# Edits to a minibinder against a Paenibacillus GyrI-like domain-containing protein

Target, a GyrI-like domain-containing protein from Paenibacillus: MSGNKTVLADILQVREVKQKAISLIGLQGVRLEDQHELFRGLESRLNEIDTKSNSYPYLVITPDFRPVVGVEAGSFGKVPLGMIAYTIPADDYVVFRFEKKHIGDFWSNICSNENQASYNIDLTKPRFERFSPELQPSGMVEWHLPVRRT

Starting binder: MSRRERERRARRIARRIRRRLRRIIRELEERIEEARRSGEYGKVKALIDRYLQEFRAKFDAAENERVRRALRIVLLALADFSPLVYWDPKGY

Folding the sequences together gives this model.
Amino acid sequence: MSGNKTVLADILQVREVKQKAISLIGLQGVRLEDQHELFRGLESRLNEIDTKSNSYPYLVITPDFRPVVGVEAGSFGKVPLGMIAYTIPADDYVVFRFEKKHIGDFWSNICSNENQASYNIDLTKPRFERFSPELQPSGMVEWHLPVRRT
Amino acid sequence: MSRRERERRARRIARRIRRRLRRIIRELEERIEEARRSGEYGKVKALIDRYLQEFRAKFDAAENERVRRALRIVLLALADFSPLVYWDPKGY
Repeated sequence: MSGNKTVLADILQVREVKQKAISLIGLQGVRLEDQHELFRGLESRLNEIDTKSNSYPYLVITPDFRPVVGVEAGSFGKVPLGMIAYTIPADDYVVFRFEKKHIGDFWSNICSNENQASYNIDLTKPRFERFSPELQPSGMVEWHLPVRRT
Repeated sequence: MSRRERERRARRIARRIRRRLRRIIRELEERIEEARRSGEYGKVKALIDRYLQEFRAKFDAAENERVRRALRIVLLALADFSPLVYWDPKGY
């Protein structure tokens, strides 16, 4: 009966995570169209970030729809010129993991009122995706969407 | 217009937005497949950027929270297609 739930169950894994804050160093754009330049800019300047914990990027989309592309930093060293420090808030998240080929199906279905209510998603908070080495070679996506507390 | 009529209108607008998103997604998937075959991604990137501009303007103008919520989903979906084209254009 619930076609949206059936489609999501066929294409994704869902988990709820209490996530500690994640400190990033990277680049922030003015509008979502800047994303490509942010990924390229981070990639070309990755060696400038001495405190990075790893080399894979995060994409954060802020509540005002400004993209941040950065890498996790283990400590507060110097932030390179033209970069920013950004902290992904500690919060509760619902995490959706699916194959890249299903990205259209994911976004087509997550927008339904049933799924929004079922997962209690709060898009007025920052949300993020990580591009980790375990996900990228497997063709997987993991979106972290914040949830409303009652 | 009454409060009830405004909310009913907002629900209709939000449904229209969600239906339009599904059509846009089908269009983007087709264009990405074409780009994969040709190796040329500029057209699909420009299309995504054009939709981002349109829906950002709609979001900035919208006052009803139900309508704004639907537009947030559209903006996130559009934004999600961009990194996949950049990072793994052969992964579709």

All complexes were modeled, and the binding outcomes drawn from them are predictions rather than measurements.

## A77W

A77W, in binder helix 3, was predicted to destabilize the complex. Like alanine, the new tryptophan rested against target Trp107, but binder Asp80 lost its hydrogen bond to that residue. The rigid indole may have disturbed this pairing, a cost that added packing by binder Arg56 and Ala79 apparently did not offset.

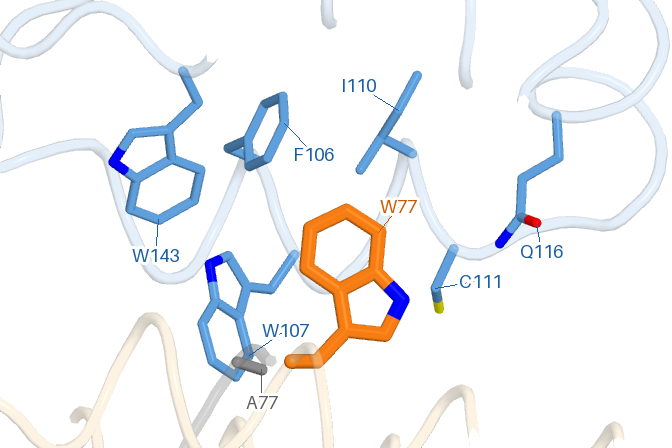
A77W beside target Trp107, Ile110 and Cys111, with the old side chain gray, the new one orange and target residues blue. Throughout, dashed lines are the polar contacts of just the one model drawn; the description keeps to bonds found in a majority of the models.

## K45L/A77G

Predicted affinity decreased sharply with K45L/A77G. Leu45, in helix 2, gained contact with target His36, but Gly77 gave up target Trp107 and only grazed Ile103. Binder Arg56 also lost its hydrogen bond to the target Asp64 backbone. Glycine removes a packing surface and can weaken a helix, although neither edit was tested alone.

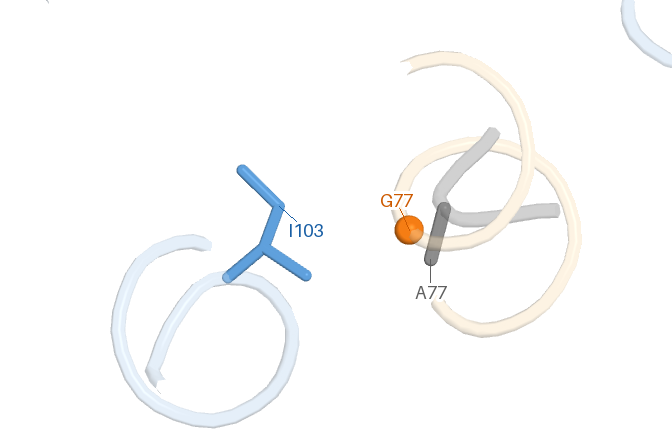
A77G near target Ile103, with the old binder laid onto the new pose.

## R72L

R72L, in helix 3, left predicted affinity about unchanged. Leucine kept arginine's contacts with target Phe65 and Leu123 but not Thr124. The pose shifted: binder Leu76 lost packing, while Arg69 formed a hydrogen bond to the target Ile121 backbone. These changes may have balanced, and the starting design remained the incumbent.

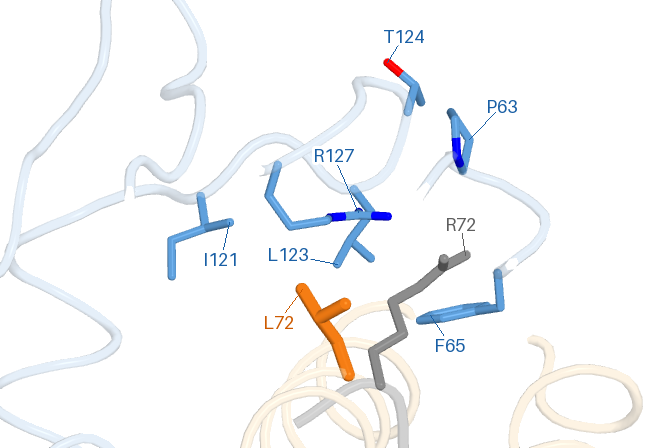
R72L among target Phe65, Leu123 and Thr124.

## K45Q/I73Y

K45Q/I73Y was expected to enhance affinity and became the incumbent. Neither lysine nor glutamine at position 45 touched the target consistently. In helix 3, Ile73 had met target Cys111 and Leu123, and tyrosine extended this contact to Trp107, Ile110 and Gln116. An aromatic ring covering this largely nonpolar patch was the likelier source of the gain, though the edits were not separated.

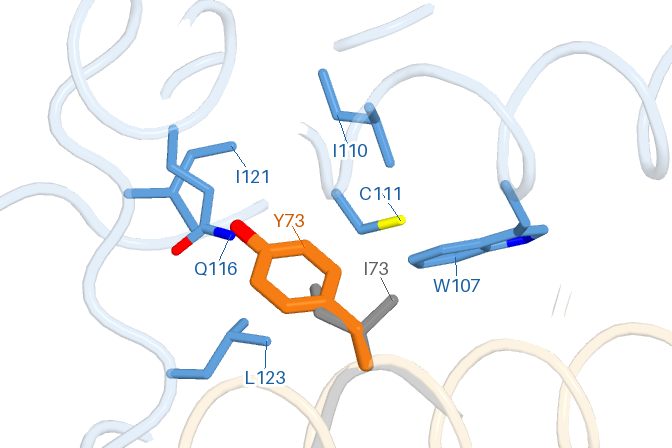
I73Y with target Trp107, Ile110, Cys111, Gln116 and Leu123.

## I25K/R72K

I25K/R72K was predicted to destabilize the complex severely, and no reliable binding arrangement emerged. In the incumbent, Ile25 of helix 1 lay against target Gly104, Trp107 and Ser108, while Arg72 hydrogen-bonded to the backbone of target Pro63 and Leu123. Because arginine had been replaceable earlier, burying a charge at position 25 was the more plausible cause, but Lys72 could have contributed.

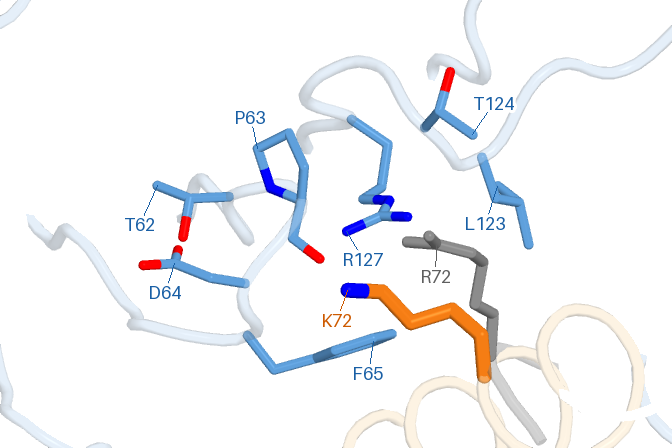
R72K near target Pro63, Phe65 and Leu123, with the variant laid onto the earlier design's pose.

## A77M

With A77M, predicted affinity stayed about level, and the incumbent was retained. Methionine contacted target Trp107, as alanine had, and gained no further partner. Unlike tryptophan, it preserved the hydrogen bond from binder Asp80 to Trp107, perhaps because a flexible chain was easier to accommodate.

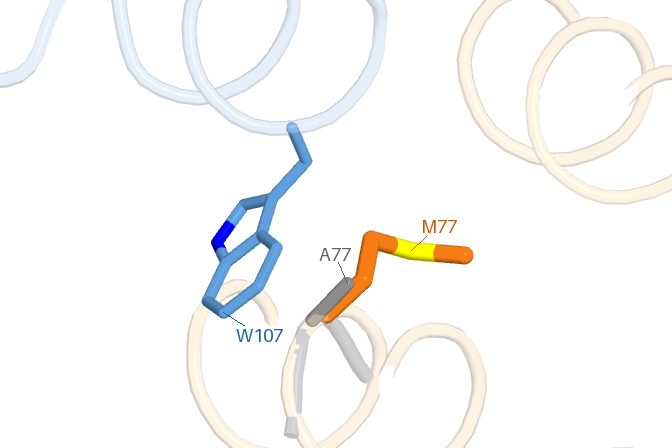
A77M beside target Trp107.

## R69E

The charge reversal R69E, in helix 3, was expected to have little effect on affinity and was not kept. Arginine had rested on target Gln116, whereas glutamate only brushed Ile121, Leu123 and Arg148. Binder Arg72 also lost contact with target Thr124. Position 69 appeared peripheral, with no clear charge preference.

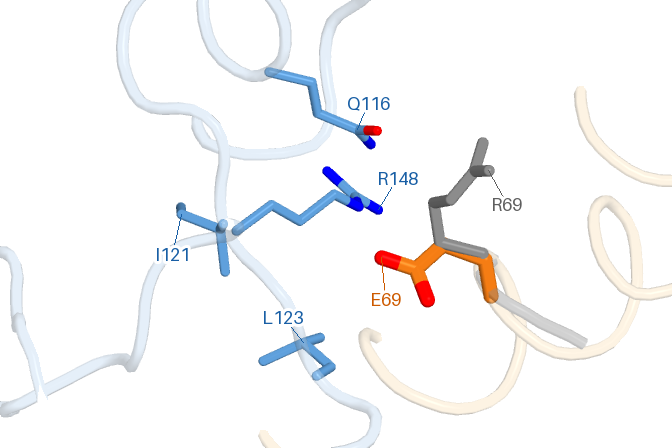
R69E near target Gln116, Ile121, Leu123 and Arg148.

## L52K/R72L/Y73F/D88Q

Together, L52K/R72L/Y73F/D88Q made no appreciable difference to predicted affinity, and the incumbent stood. Lys52, in helix 2, kept leucine's packing on target Leu32 and Glu33 and added hydrogen bonds to Gln35 and the Leu32 backbone. Leu72 lacked arginine's backbone hydrogen bonds, and Gln88 lost a marginal contact with target Lys100. Phe73 retained all of tyrosine's partners, suggesting that the ring mattered more than the hydroxyl, although opposing effects could have canceled.

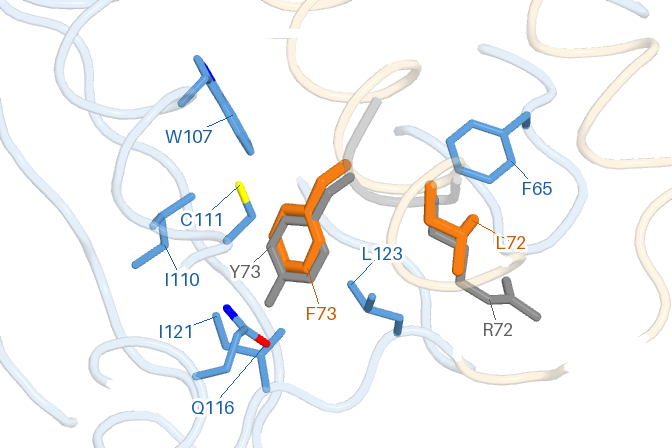
Y73F and R72L with target Phe65, Trp107, Ile110, Cys111 and Leu123.

## L21A/A79G

L21A/A79G was expected to reduce affinity greatly, and the binder could not be placed with confidence. Leu21, in helix 1, had only skimmed target Trp107 and Cys111. Ala79, in helix 3, had packed against target Leu32 and hydrogen-bonded through its backbone to Gln35. Trimming these side chains may have loosened the binder's helices as well as the interface, but their separate effects were unresolved.

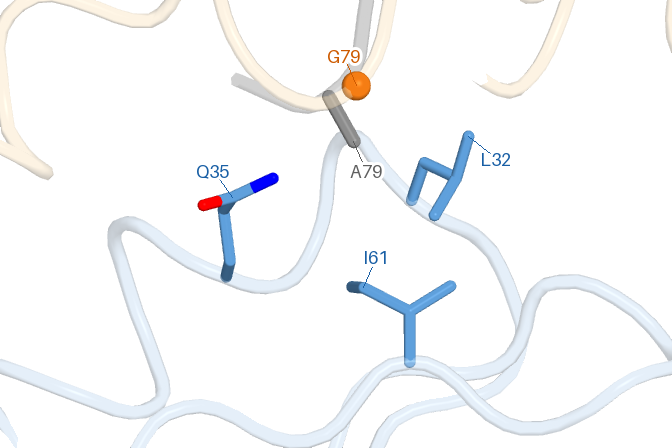
A79G beside target Leu32, Gln35 and Ile61.

## Q45K/L76N/A77M/D88E

Q45K/L76N/A77M/D88E was predicted to stabilize the complex and replaced the incumbent. In helix 3, Leu76 had packed against target Ile61, Trp107, Leu123 and Arg127. Asparagine kept the Trp107 contact and hydrogen-bonded to Arg127, which also formed a salt bridge with binder Asp80. Met77 stayed on target Trp107, binder Leu21 settled against target Cys111, and neither the restored Lys45 nor Glu88 had a consistent partner. Polar partners for the arginine offered a plausible explanation, but no single edit could be credited.

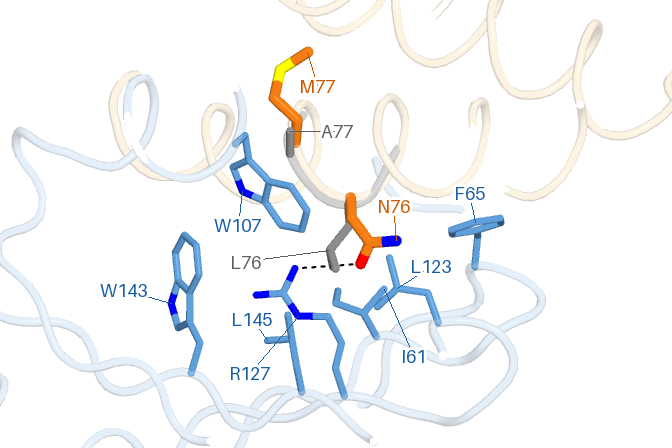
L76N and A77M with target Ile61, Trp107, Leu123 and Arg127.

## E40D

Predicted affinity was essentially the same after E40D, which was not carried forward. Neither acid at this binder loop position made lasting contact with the target, consistent with a conservative change away from the interface.

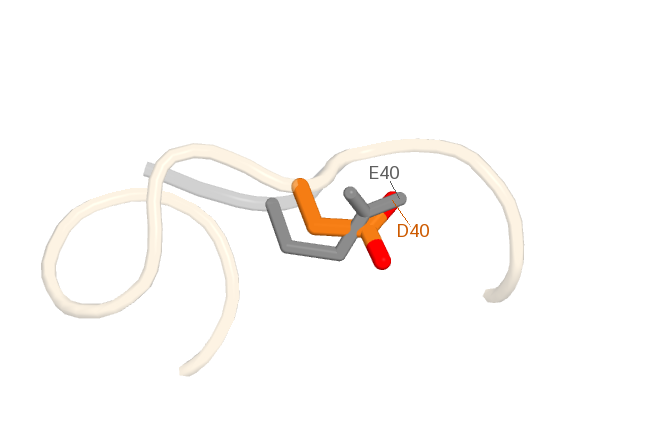
E40D, with no target residue close enough to be drawn.

## R56M/D80N

Predicted affinity decreased with R56M/D80N. In helix 2, Met56 traded arginine's hydrogen bond to the target Asp64 backbone for packing on Phe65. Asn80 still lay against target Trp107 and Trp143, but lost the hydrogen bond to Trp107 and replaced the salt bridge to Arg127 with a hydrogen bond. Either loss of polar anchoring could have accounted for the decline.

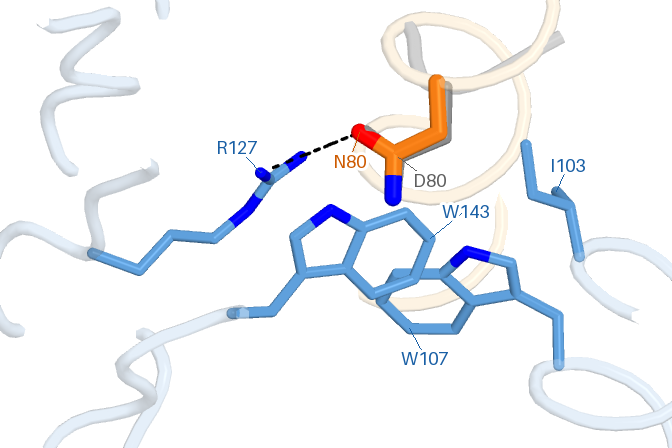
D80N among target Ile103, Trp107, Arg127 and Trp143.

## I25M/L52F/Y73H/N76F

I25M/L52F/Y73H/N76F was predicted to destabilize the complex markedly. The binder adopted a different pose, in which Met25 left the target Trp107 surface for Lys101, and Phe52 moved from target Leu32 and Glu33 to His36 and Glu37. His73 abandoned tyrosine's patch for target Gly104 and Ser108, while Phe76 touched target Leu32 and Trp107 without bonding to Arg127. Added bulk may have prevented the original fit, but the rearrangement obscured individual effects.

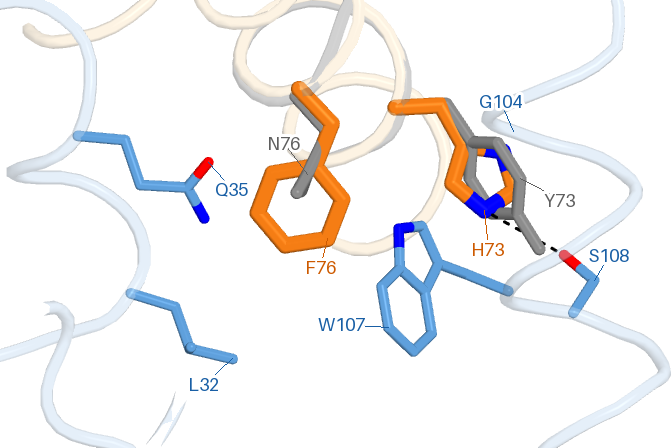
Y73H and N76F near target Leu32, Gly104, Trp107 and Ser108, with the old binder laid onto the new pose.

## R18S/F81N

A large decrease in predicted affinity followed R18S/F81N, with no dependable model of the bound state. Arg18, in helix 1, had contacted target Cys111 and hydrogen-bonded to Asn113. Phe81, in helix 3, had covered target Ile103 and Gly104. The smaller polar replacements probably could not span these surfaces, and either edit might have been responsible.

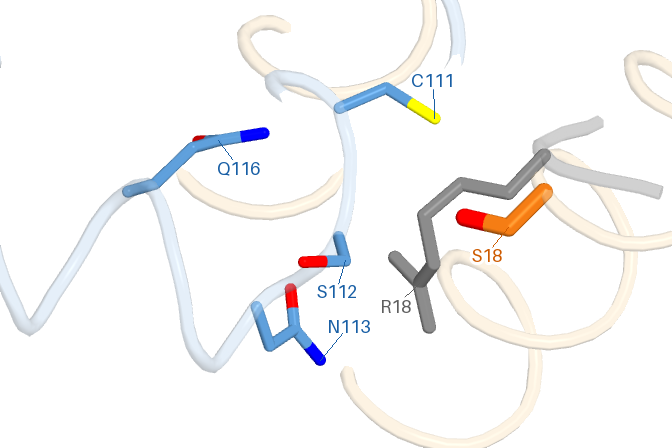
R18S near target Cys111, Ser112, Asn113 and Gln116.

## P83V

P83V, in helix 3, was expected to enhance affinity and became the incumbent. In the preceding incumbent, proline had scarcely reached target Gln35, whereas valine packed against Phe131. Binder Lys45 and Ser82 also engaged target His36, though Leu84 lost contact with target Ile103. Valine may have helped both through nonpolar packing and by restoring the backbone amide hydrogen that proline lacks.

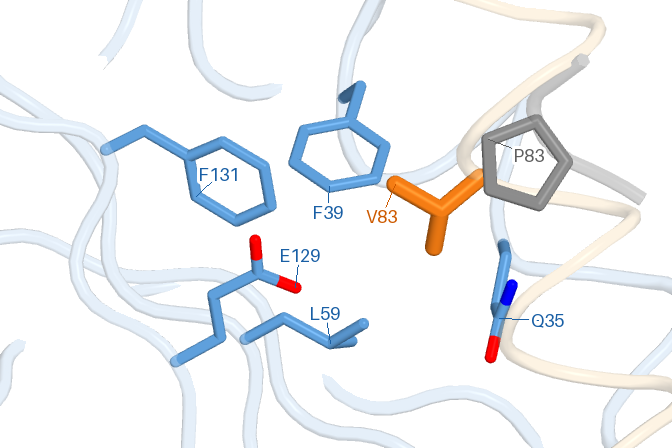
P83V among target Gln35, Phe39, Leu59 and Phe131.

## R72I/N76L

R72I/N76L was predicted to leave the complex about as stable and was not adopted. Ile72 kept contact with target Phe65 and Leu123 but lost arginine's backbone hydrogen bonds. Leu76 exchanged the hydrogen bond to target Arg127 for packing on Arg127 and Ile61. Binder Asp80 lost its salt bridge but gained a hydrogen bond to target Trp143. Nonpolar packing and polar bonding thus appeared to be comparable options here.

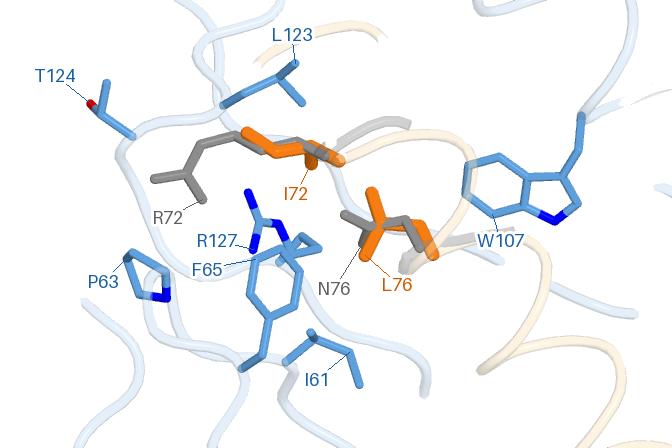
R72I and N76L with target Ile61, Phe65, Trp107, Leu123 and Arg127.

## Final design

The best design was the incumbent established by P83V: MSRRERERRARRIARRIRRRLRRIIRELEERIEEARRSGEYGKVKALIDRYLQEFRAKFDAAENERVRRALRYVLNMLADFSVLVYWEPKGY

It differed from the start by I73Y/L76N/A77M/P83V/D88E, position 45 having returned to lysine. Its interface was modeled with confidence, and its predicted affinity was far higher than that of the starting binder.

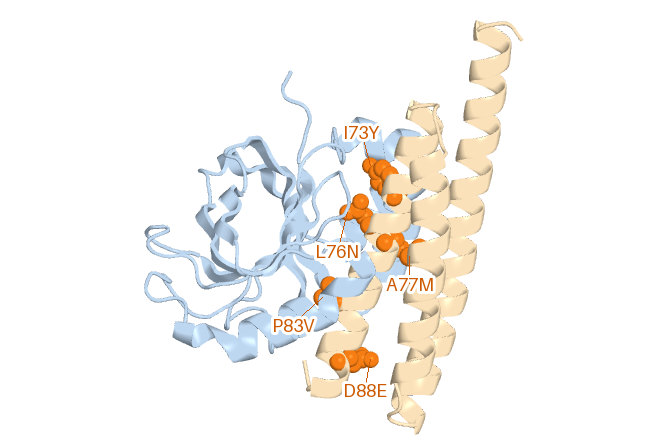
The final complex, with the target pale blue, the binder pale orange and side chains that differ from the start as orange spheres.

## What the predictions favor

The predictions favored an interface carried by binder helix 3 and centered on target Trp107. Binder position 73 suited tyrosine or phenylalanine across target Trp107, Ile110, Cys111 and Leu123. Position 77 accepted alanine or methionine, and valine at 83, against target Phe131, was preferred to proline. Nonpolar Ile25 and Phe81 covered the target surface around Gly104, and Ala79 met target Leu32.

The polar groups that appeared worth keeping were binder Asp80, between target Trp107 and Arg127, and Arg56, at the target Asp64 backbone. Position 76 worked with asparagine or leucine, and position 72 with arginine or an aliphatic side chain. Positions 40, 69 and 88 tolerated the edits tried.

The clearest single edit to avoid was tryptophan at 77. Evidence from combined edits also argued against glycine at 77 or 79, lysine at 25, shortening Arg18, Leu21 or Phe81, and placing phenylalanine at both 52 and 76.